# Substitutions in a nanobody directed at a phosphopantetheine-binding protein

The target was a phosphopantetheine-binding protein from Sphingobacterium sp. ML3W: MPDPDEGLLGTGTEYVGARNAVESLLVLIWEEVLGRSGIGIHDNFFDLGGNSLKAMELSLLVRKKIDAKIDLRKLFLHADIESLAAEIDHALWFGKADNVKTDDENKTYISV

The starting binder was a nanobody (VHH): EVQLVESGGGLVQAGGSLRLSCVASGIIDDDSVLAWYRQPPGNERDWVATIYKTKGNYADSVKGRFTVSRDNAKNTLYLQMNSLEPEDTATYYCWDFGHKIWGQGTLVTVSS

Modelled complex:
């Protein structure tokens, strides 16, 4: 457990903010569901006070807001926003018009 | 059928400000999840900001300088851009997560 007063100031739990739209949405939804602020993408849902009921509420909100289905078993295995956002981005991206990949001719990716 | 139309772009000096608007043909409400993206010339479209209910979240490169907001009565999403830098030069797009649609974009050019 890092002590913020030990040595240099501000060296507590590493905070990383949202880096893309799906991560930013998940931060905002998690803050709503958990009643907290300052949630980083590496924070663990269950360490922040999440439980099975709140996980179901989270999954319903994500489904409603962006038409993205999250697997609750994956949430229990990878309980952080970075991992969850990557699964959502990957599903949305491969479900779009970019069906054929080549190194040169078809590099157009649309991430949400 | 929902459509998004961005406006408010233009040429501005470094350090200046612009306010972009994104008007939706359908209803925007507090349950809508909306975002701004930008595409610098010759580059991919990058996330800028997301708004959900009253909370905004921002890419690190714009945090503290840009503010996202909405006016539900006008079905309009806003991006207030302050302290503009030449690196902010891009075509700015709004995105509606629920309807999965983009606007046509509005060009912002920041000269040094």
């Amino acid at each position: 457990m890092p002590d913020p007063d030990e040595g240099l100031l501000g060296t507590g739990t590493e905070y990383v903010g949202a880096r893309n739209a799906v991560e930013s949405l998940l931060v905002l939804i998690w803050e709503e569901v958990l009643g907290r602020s300052g949630i980083g993408i590496h924070d663990n849902f269950f360490d922040l006070g999440g439980n099975s009921l709140k996980a179901m509420e989270l999954s319903l909100l994500v489904r409603k807001k962006i038409d993205a289905k999250i697997d609750l078993r994956k949430l229990f295995l990878h309980a952080d926003i970075e991992s969850l956002a990557a699964e959502i981005d990957h599903a949305l991206w491969f479900g779009k018009a970019d069906n054929v990949k080549t190194d040169d001719e078809n590099k157009t990716y649309i991430s949400v | 059928e929902v459509q998004l139309v961005e406006s408010g772009g233009g040429l501005v000096q470094a350090g200046g400000s612009l306010r972009l608007s994104c008007v939706a043909s359908g209803i925007i409400d507090d349950d809508s999840v909306l975002a701004w993206y930008r595409q610098p010339p010759g580059n991919e479209r990058d996330w800028v900001a997301t708004i959900y209910k009253t909370k905004g979240n921002y890419a690190d490169s714009v945090k503290g300088r840009f503010t996202v907001s909405r006016d539900n009565a006008k079905n309009t999403l806003y991006l207030q851009m302050n302290s503009l830098e030449p690196e902010d030069t891009a075509t700015y797009y709004c995105w509606d997560f629920g309807h999965k649609i983009w606007g046509q974009g509005t060009l912002v050019t920041v000269s040094s």

The site was largely helical, with hydrophobic target residues A21, L25 and L28 flanked by acidic E31 and E32 and basic K65. The nanobody met it with all three complementarity-determining regions (CDRs) and with framework residues, including Y37 and W47. Numbering is sequential along each chain and follows no antibody scheme.

All structures and binding effects described here were computed, and would need experiments to confirm them. Each mutant was made from, and compared with, the best design so far, termed the current lead.

## Mutant 1: K55->R

In the model, K55->R appeared to leave the nanobody no better or worse at binding. In CDR2, K55 had rested against target L28 and formed a salt bridge with target E31. Arginine preserved the charge and the leucine contact but lost the bridge, at no evident cost. The starting design remained the current lead.

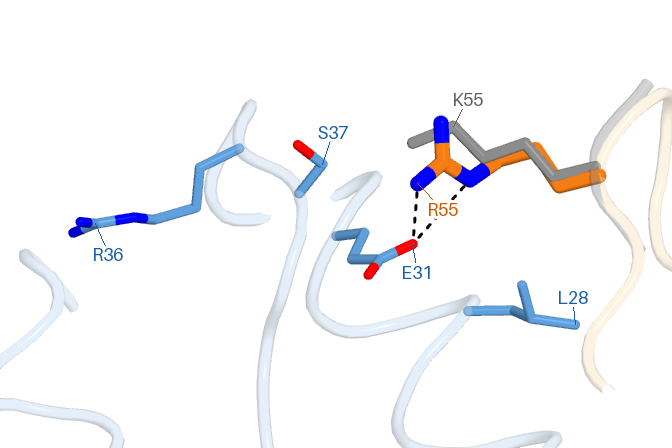
K55->R, with the old side chain in gray, the new one in orange and target L28, E31, R36 and S37 in blue. The close-ups each come from a single predicted structure, whose polar contacts are dashed; the text counts only contacts that most of the models share.

## Mutant 2: T50->W/G98->E

The nanobody bearing T50->W/G98->E was predicted to bind less well than the current lead, and was discarded. In CDR2, W50 retained threonine's hydrogen bond to target S24 and contact with L28, and also reached target A21 and L25. Position 98 in CDR3 stayed peripheral. The pose shifted, and although binder K100 gained a salt bridge to target D67, binder D31 lost its bridge to target K65 and some framework packing disappeared. The bulky ring may have displaced its neighbours, but neither substitution was tested alone.

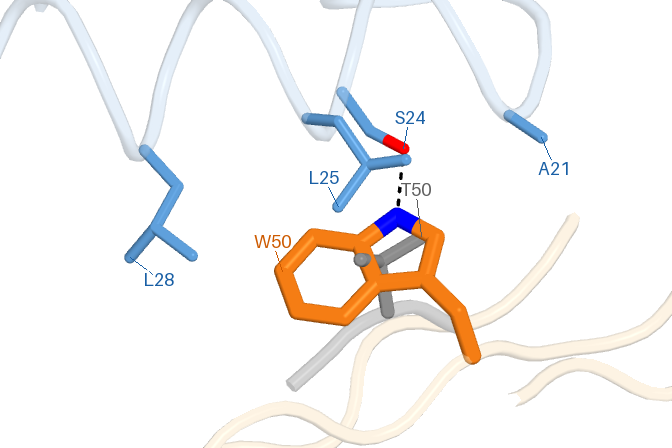
T50->W beside target A21, S24, L25 and L28.

## Mutant 3: T50->R/Y52->F

With T50->R/Y52->F, predicted binding deteriorated sharply, and the current lead stood. These CDR2 residues had both contacted target L28, with T50 also bonding to target S24 and Y52 lying against target K65. The mutant could not be placed reliably, so its contacts were unknown. A long, charged arginine may have been poorly accommodated beside the hydrophobic patch, although removing the tyrosine hydroxyl could also have mattered.

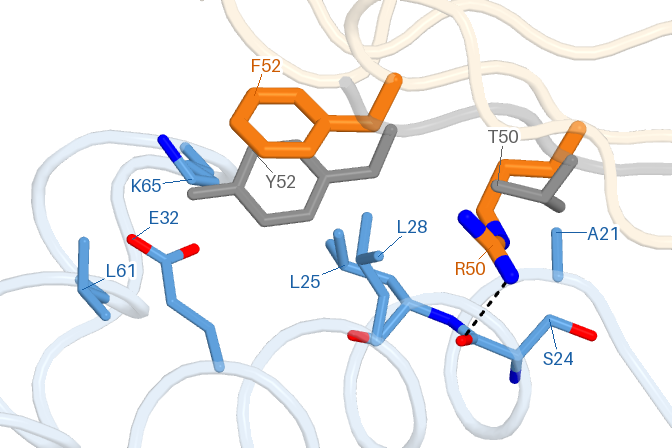
T50->R/Y52->F with target residues including S24, L25, L28 and K65.

## Mutant 4: Y58->L

Y58->L appeared to make little difference to modelled binding and was not retained. This CDR2 tyrosine had only grazed target A18, and leucine found no lasting partner. Contacts of binder N57 with target S24 and binder W102 with target I110 also lapsed, suggesting that they contributed little.

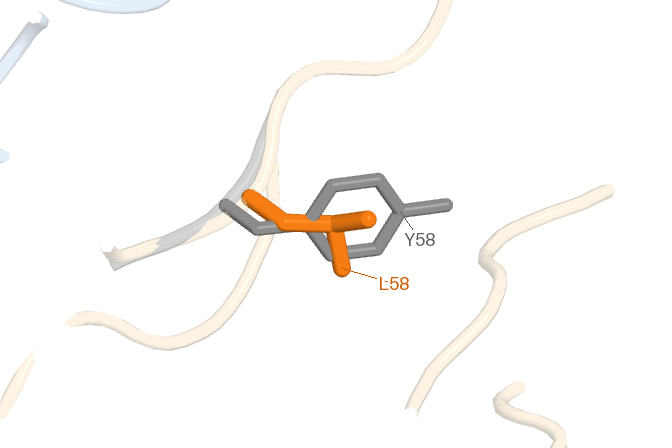
Y58->L, with no target residue near enough to be drawn.

## Mutant 5: Y52->W

The nanobody carrying Y52->W was predicted to hold the target better than the current lead, and replaced it. Tyrosine had contacted target L28 and K65, whereas tryptophan also reached I29, E32 and L61. The larger ring probably helped by covering more hydrophobic surface. As the pose adjusted, binder K100 exchanged a hydrogen bond to the backbone of target I66 for a salt bridge with target D67.

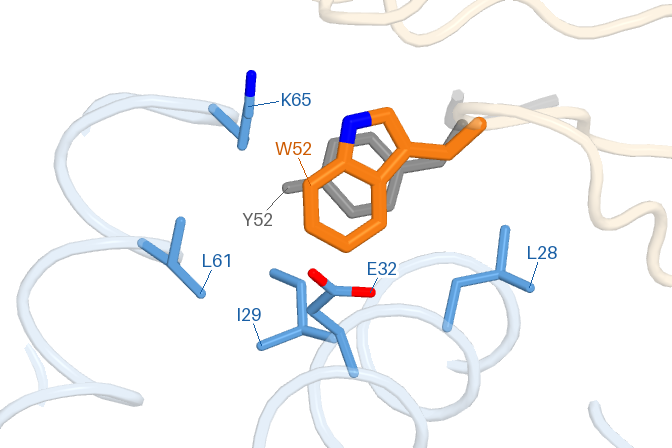
Y52->W among target L28, I29, E32, L61 and K65.

## Mutant 6: K55->R/G98->K

With K55->R/G98->K, computed binding persisted essentially unchanged, and neither substitution was kept. Where K55 had paired with target E31, arginine bridged to both E31 and E32 and hydrogen-bonded to the backbone of target L28. K98, like glycine, only brushed target K65. Binder K100 reverted from its bridge with target D67 to its bond with target I66.

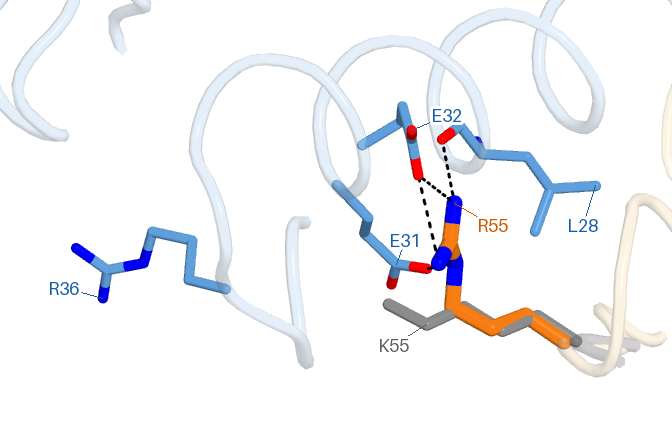
K55->R near target L28, E31, E32 and R36.

## Mutant 7: K55->R

In the model, K55->R alone left the W52-containing lead binding about as before. Arginine again added a salt bridge to target E32 and a hydrogen bond to the backbone of target L28. Exposed polar groups must give up water to pair, which may explain why the additions brought no clear gain. The current lead kept its lysine.

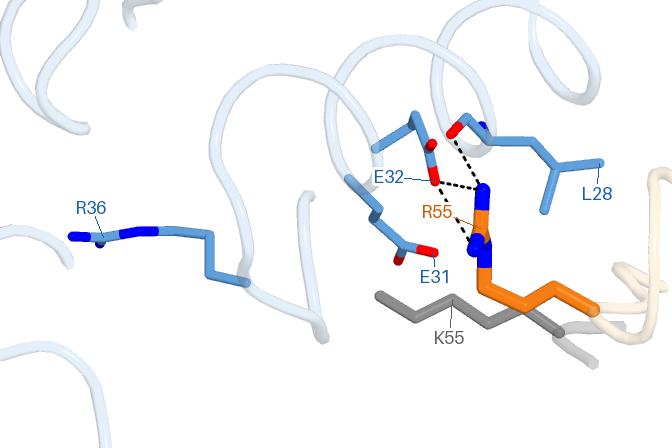
K55->R alongside target L28, E31, E32 and R36.

## Mutant 8: K55->Y

The nanobody bearing K55->Y was expected to bind more weakly than the current lead, and was set aside. Tyrosine lay against target L28 and E32 and hydrogen-bonded to the latter, but the salt bridge to target E31 was gone. Neutral contacts apparently could not replace a positive charge beside these glutamates.

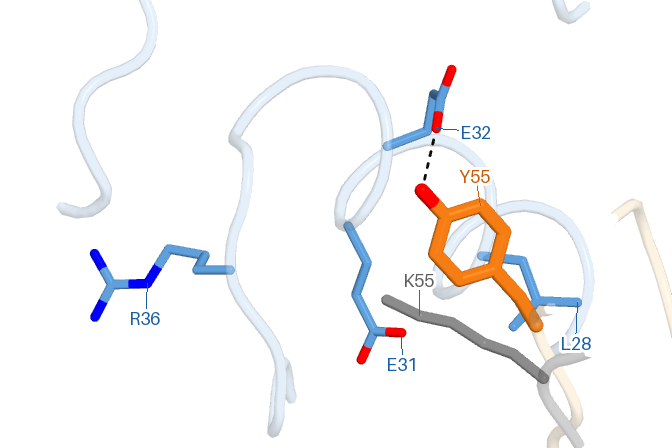
K55->Y with target L28, E31, E32 and R36.

## Mutant 9: D31->G/V33->L

For D31->G/V33->L in CDR1, predicted binding declined, leaving the current lead in place. Glycine preserved the backbone hydrogen bond to target K65 but lacked aspartate's salt bridges to target K64 and K65. Leucine kept valine's contact with target L25 but not with K65. The pose also moved, separating binder K100 from target D67. Lost charge pairing was a plausible cause, though it could not be distinguished from the effect of the larger leucine.

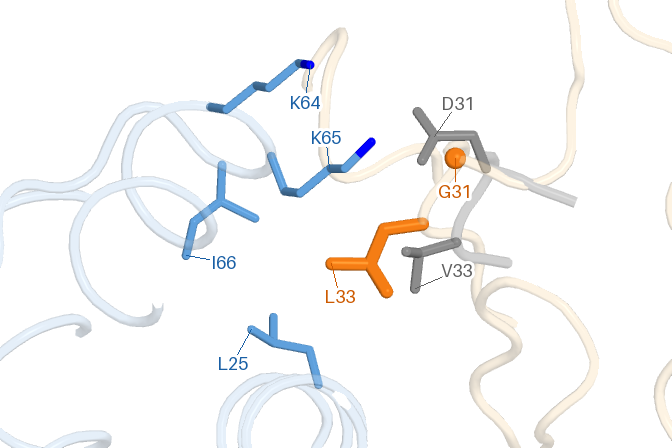
D31->G/V33->L beside target L25, K64, K65 and I66.

## Mutant 10: K55->D

In the model, K55->D appeared to make the nanobody a poorer binder, and it was dropped. Aspartate lost the bridge to target E31 and scarcely reached target L28. In the altered pose, binder N57 left target L28 and binder K100 left target D67. Repulsion from the target glutamates seemed likely, consistent with the preference for positive charge suggested by tyrosine and arginine.

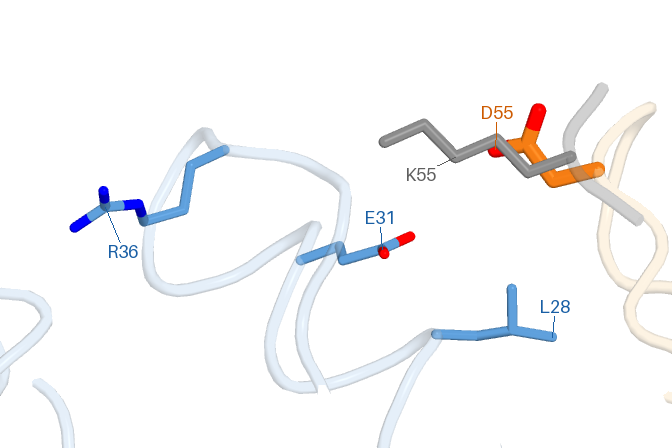
K55->D near target L28, E31 and R36.

## Mutant 11: V33->P/K55->R

The nanobody bearing V33->P/K55->R was predicted to bind better and became the current lead. Proline retained valine's contacts with target L25 and K65, while arginine engaged target L28 and E32 as well as E31. The pose shifted, bringing binder T50 and W52 onto target L25 and letting binder N57 bond to the backbone of target S24, although binder F97 left target I66. Because K55->R alone had been neutral in the same background, proline was implicated, either by itself or together with arginine. Its ring may have restrained CDR1 in a shape that seated the interface better.

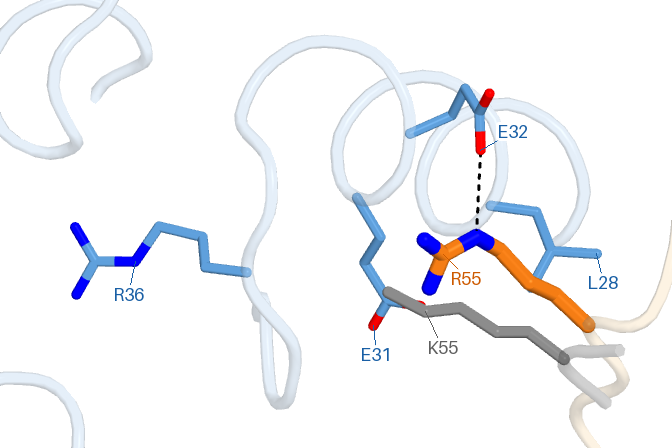
K55->R shown with target L28, E31, E32 and R36.

## Mutant 12: R55->L/K100->D

With R55->L/K100->D, computed binding deteriorated, and the pair was rejected. Leucine still touched target L28 but could not pair with target E31 or E32. In CDR3, D100 gave up lysine's bonds to target I66 and D67 for a salt bridge to target K96. The result fitted a need for positive charge at position 55, but the charge reversal at 100 may have shared responsibility.

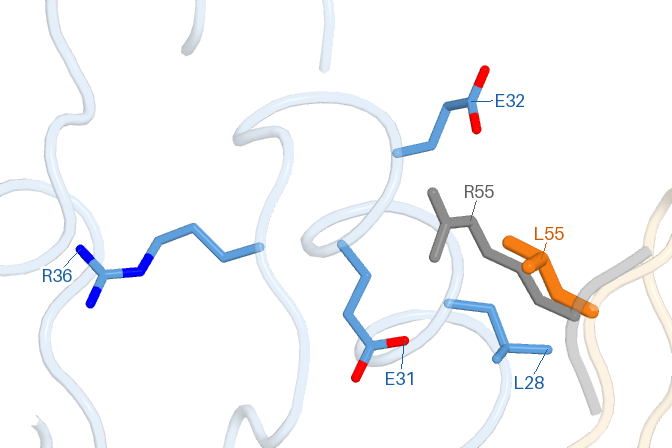
R55->L beside target L28, E31, E32 and R36.

## Mutant 13: G56->S/N57->D

G56->S/N57->D in CDR2 appeared neither to help nor to harm modelled binding, so the current lead stood. Serine, like glycine, lay at the margin of target L28. Aspartate stayed against target S24 but lost asparagine's hydrogen bond to that residue's backbone and its contact with target L28, suggesting that both were dispensable.

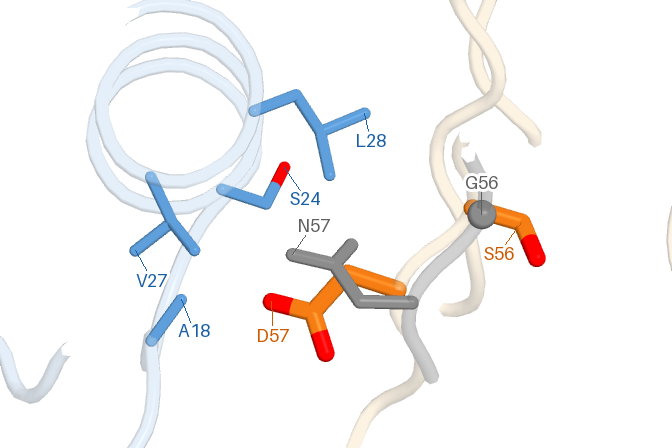
G56->S/N57->D with target A18, S24, V27 and L28.

## Mutant 14: P33->G/G56->K

The nanobody carrying P33->G/G56->K was predicted to hold the target less well than the current lead, and was not pursued. Glycine lost proline's contacts with target L25 and K65, while K56 remained marginal to target L28. Binder K53 also lost its salt bridge to target E32. Reduced packing and a more flexible CDR1 offered a reasonable explanation, although an effect of the new lysine could not be excluded.

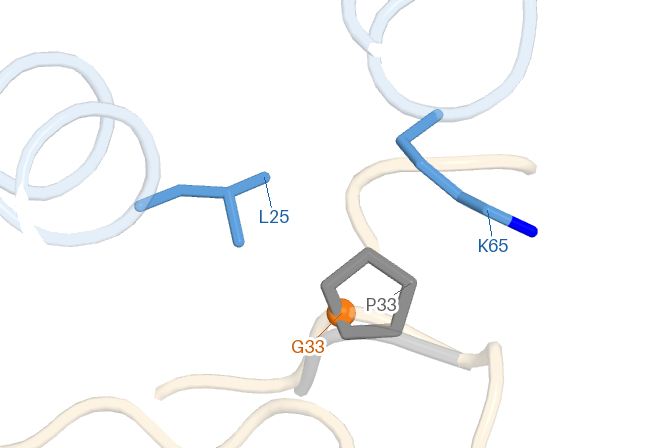
P33->G near target L25 and K65.

## Mutant 15: N57->A

For N57->A, predicted binding stayed level with the current lead, which was retained. Alanine still contacted target S24 and L28, but the hydrogen bond to the S24 backbone disappeared, again without evident penalty. The bridge from binder K53 to target E32 was also lost, making it an unlikely sole cause of the preceding mutant's decline.

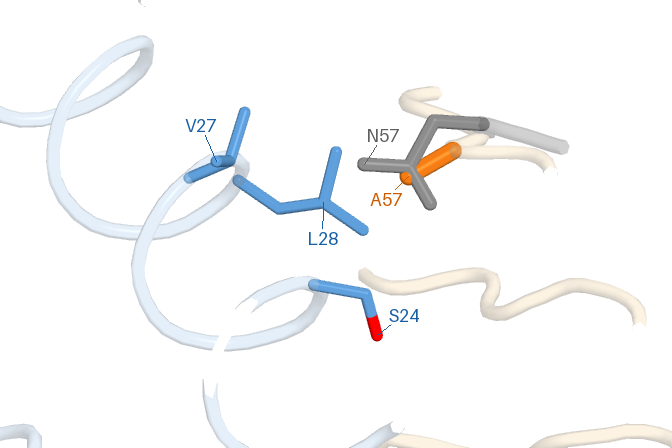
N57->A beside target S24, V27 and L28.

## Mutant 16: S32->A/G98->K

In the model, S32->A/G98->K appeared to leave the nanobody better at binding, and both substitutions were carried forward. Position 32 in CDR1 had no persistent target contact before or after. In CDR3, K98 skirted target K64, K65, I66 and D67, where glycine had grazed only K65, and binder W52 lost contact with target K65. These contacts did not explain the gain. G98->K had shown no benefit in an earlier background, and neither substitution was isolated here.

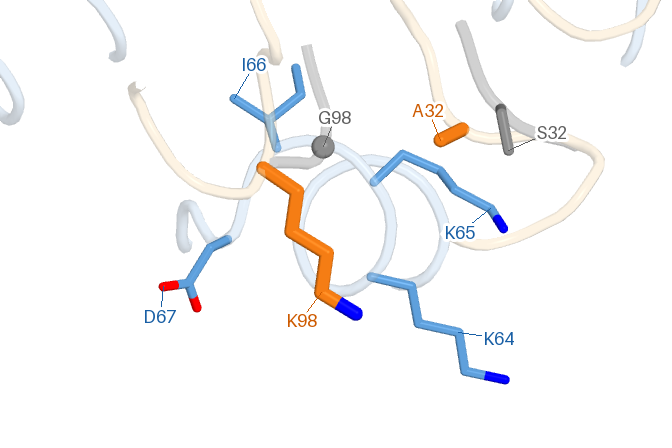
S32->A/G98->K with target K64, K65, I66 and D67.

## The final design and the preferences of the site

The best design overall carried S32->A/V33->P/Y52->W/K55->R/G98->K and was predicted to bind far better than the starting nanobody, with a confidently modelled interface.

Its sequence was: EVQLVESGGGLVQAGGSLRLSCVASGIIDDDAPLAWYRQPPGNERDWVATIWKTRGNYADSVKGRFTVSRDNAKNTLYLQMNSLEPEDTATYYCWDFKHKIWGQGTLVTVSS

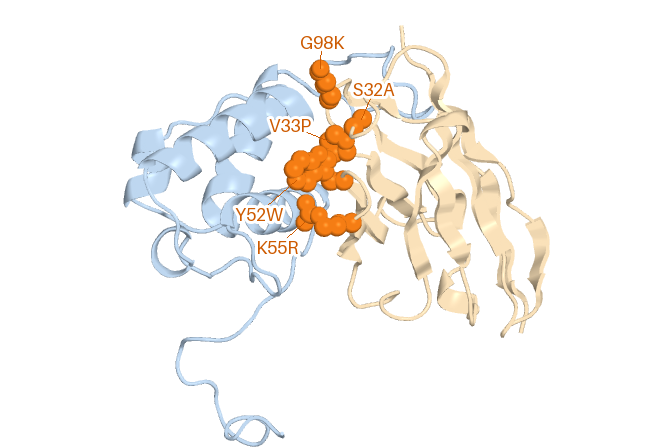
The final complex, with the target in pale blue, the binder in pale orange and side chains that differ from the start as orange spheres.

The predictions favored a hydrophobic centre with complementary charges around it. At binder position 52 they preferred a large aromatic, tryptophan, which covered target L25, L28, I29 and L61. Beside it they favored compact residues: proline at 33, against target L25 and K65, and threonine at 50, bonded to target S24. Binder Y37, W47 and F97 completed the packing around target A21, but were never varied.

At the rim, the predictions favored lysine or arginine at position 55, facing target E31 and E32. The final model also paired binder K53 with target E32, binder D29 and D31 with target K65, and binder K100 with the backbone of target I66. Binder positions 57 and 58 tolerated the replacements tried.

The clearest choices to avoid were neutral or acidic residues at binder position 55. Evidence from paired substitutions also argued, less directly, against bulky residues at 50, glycine at 31, glycine or leucine at 33, and aspartate at 100.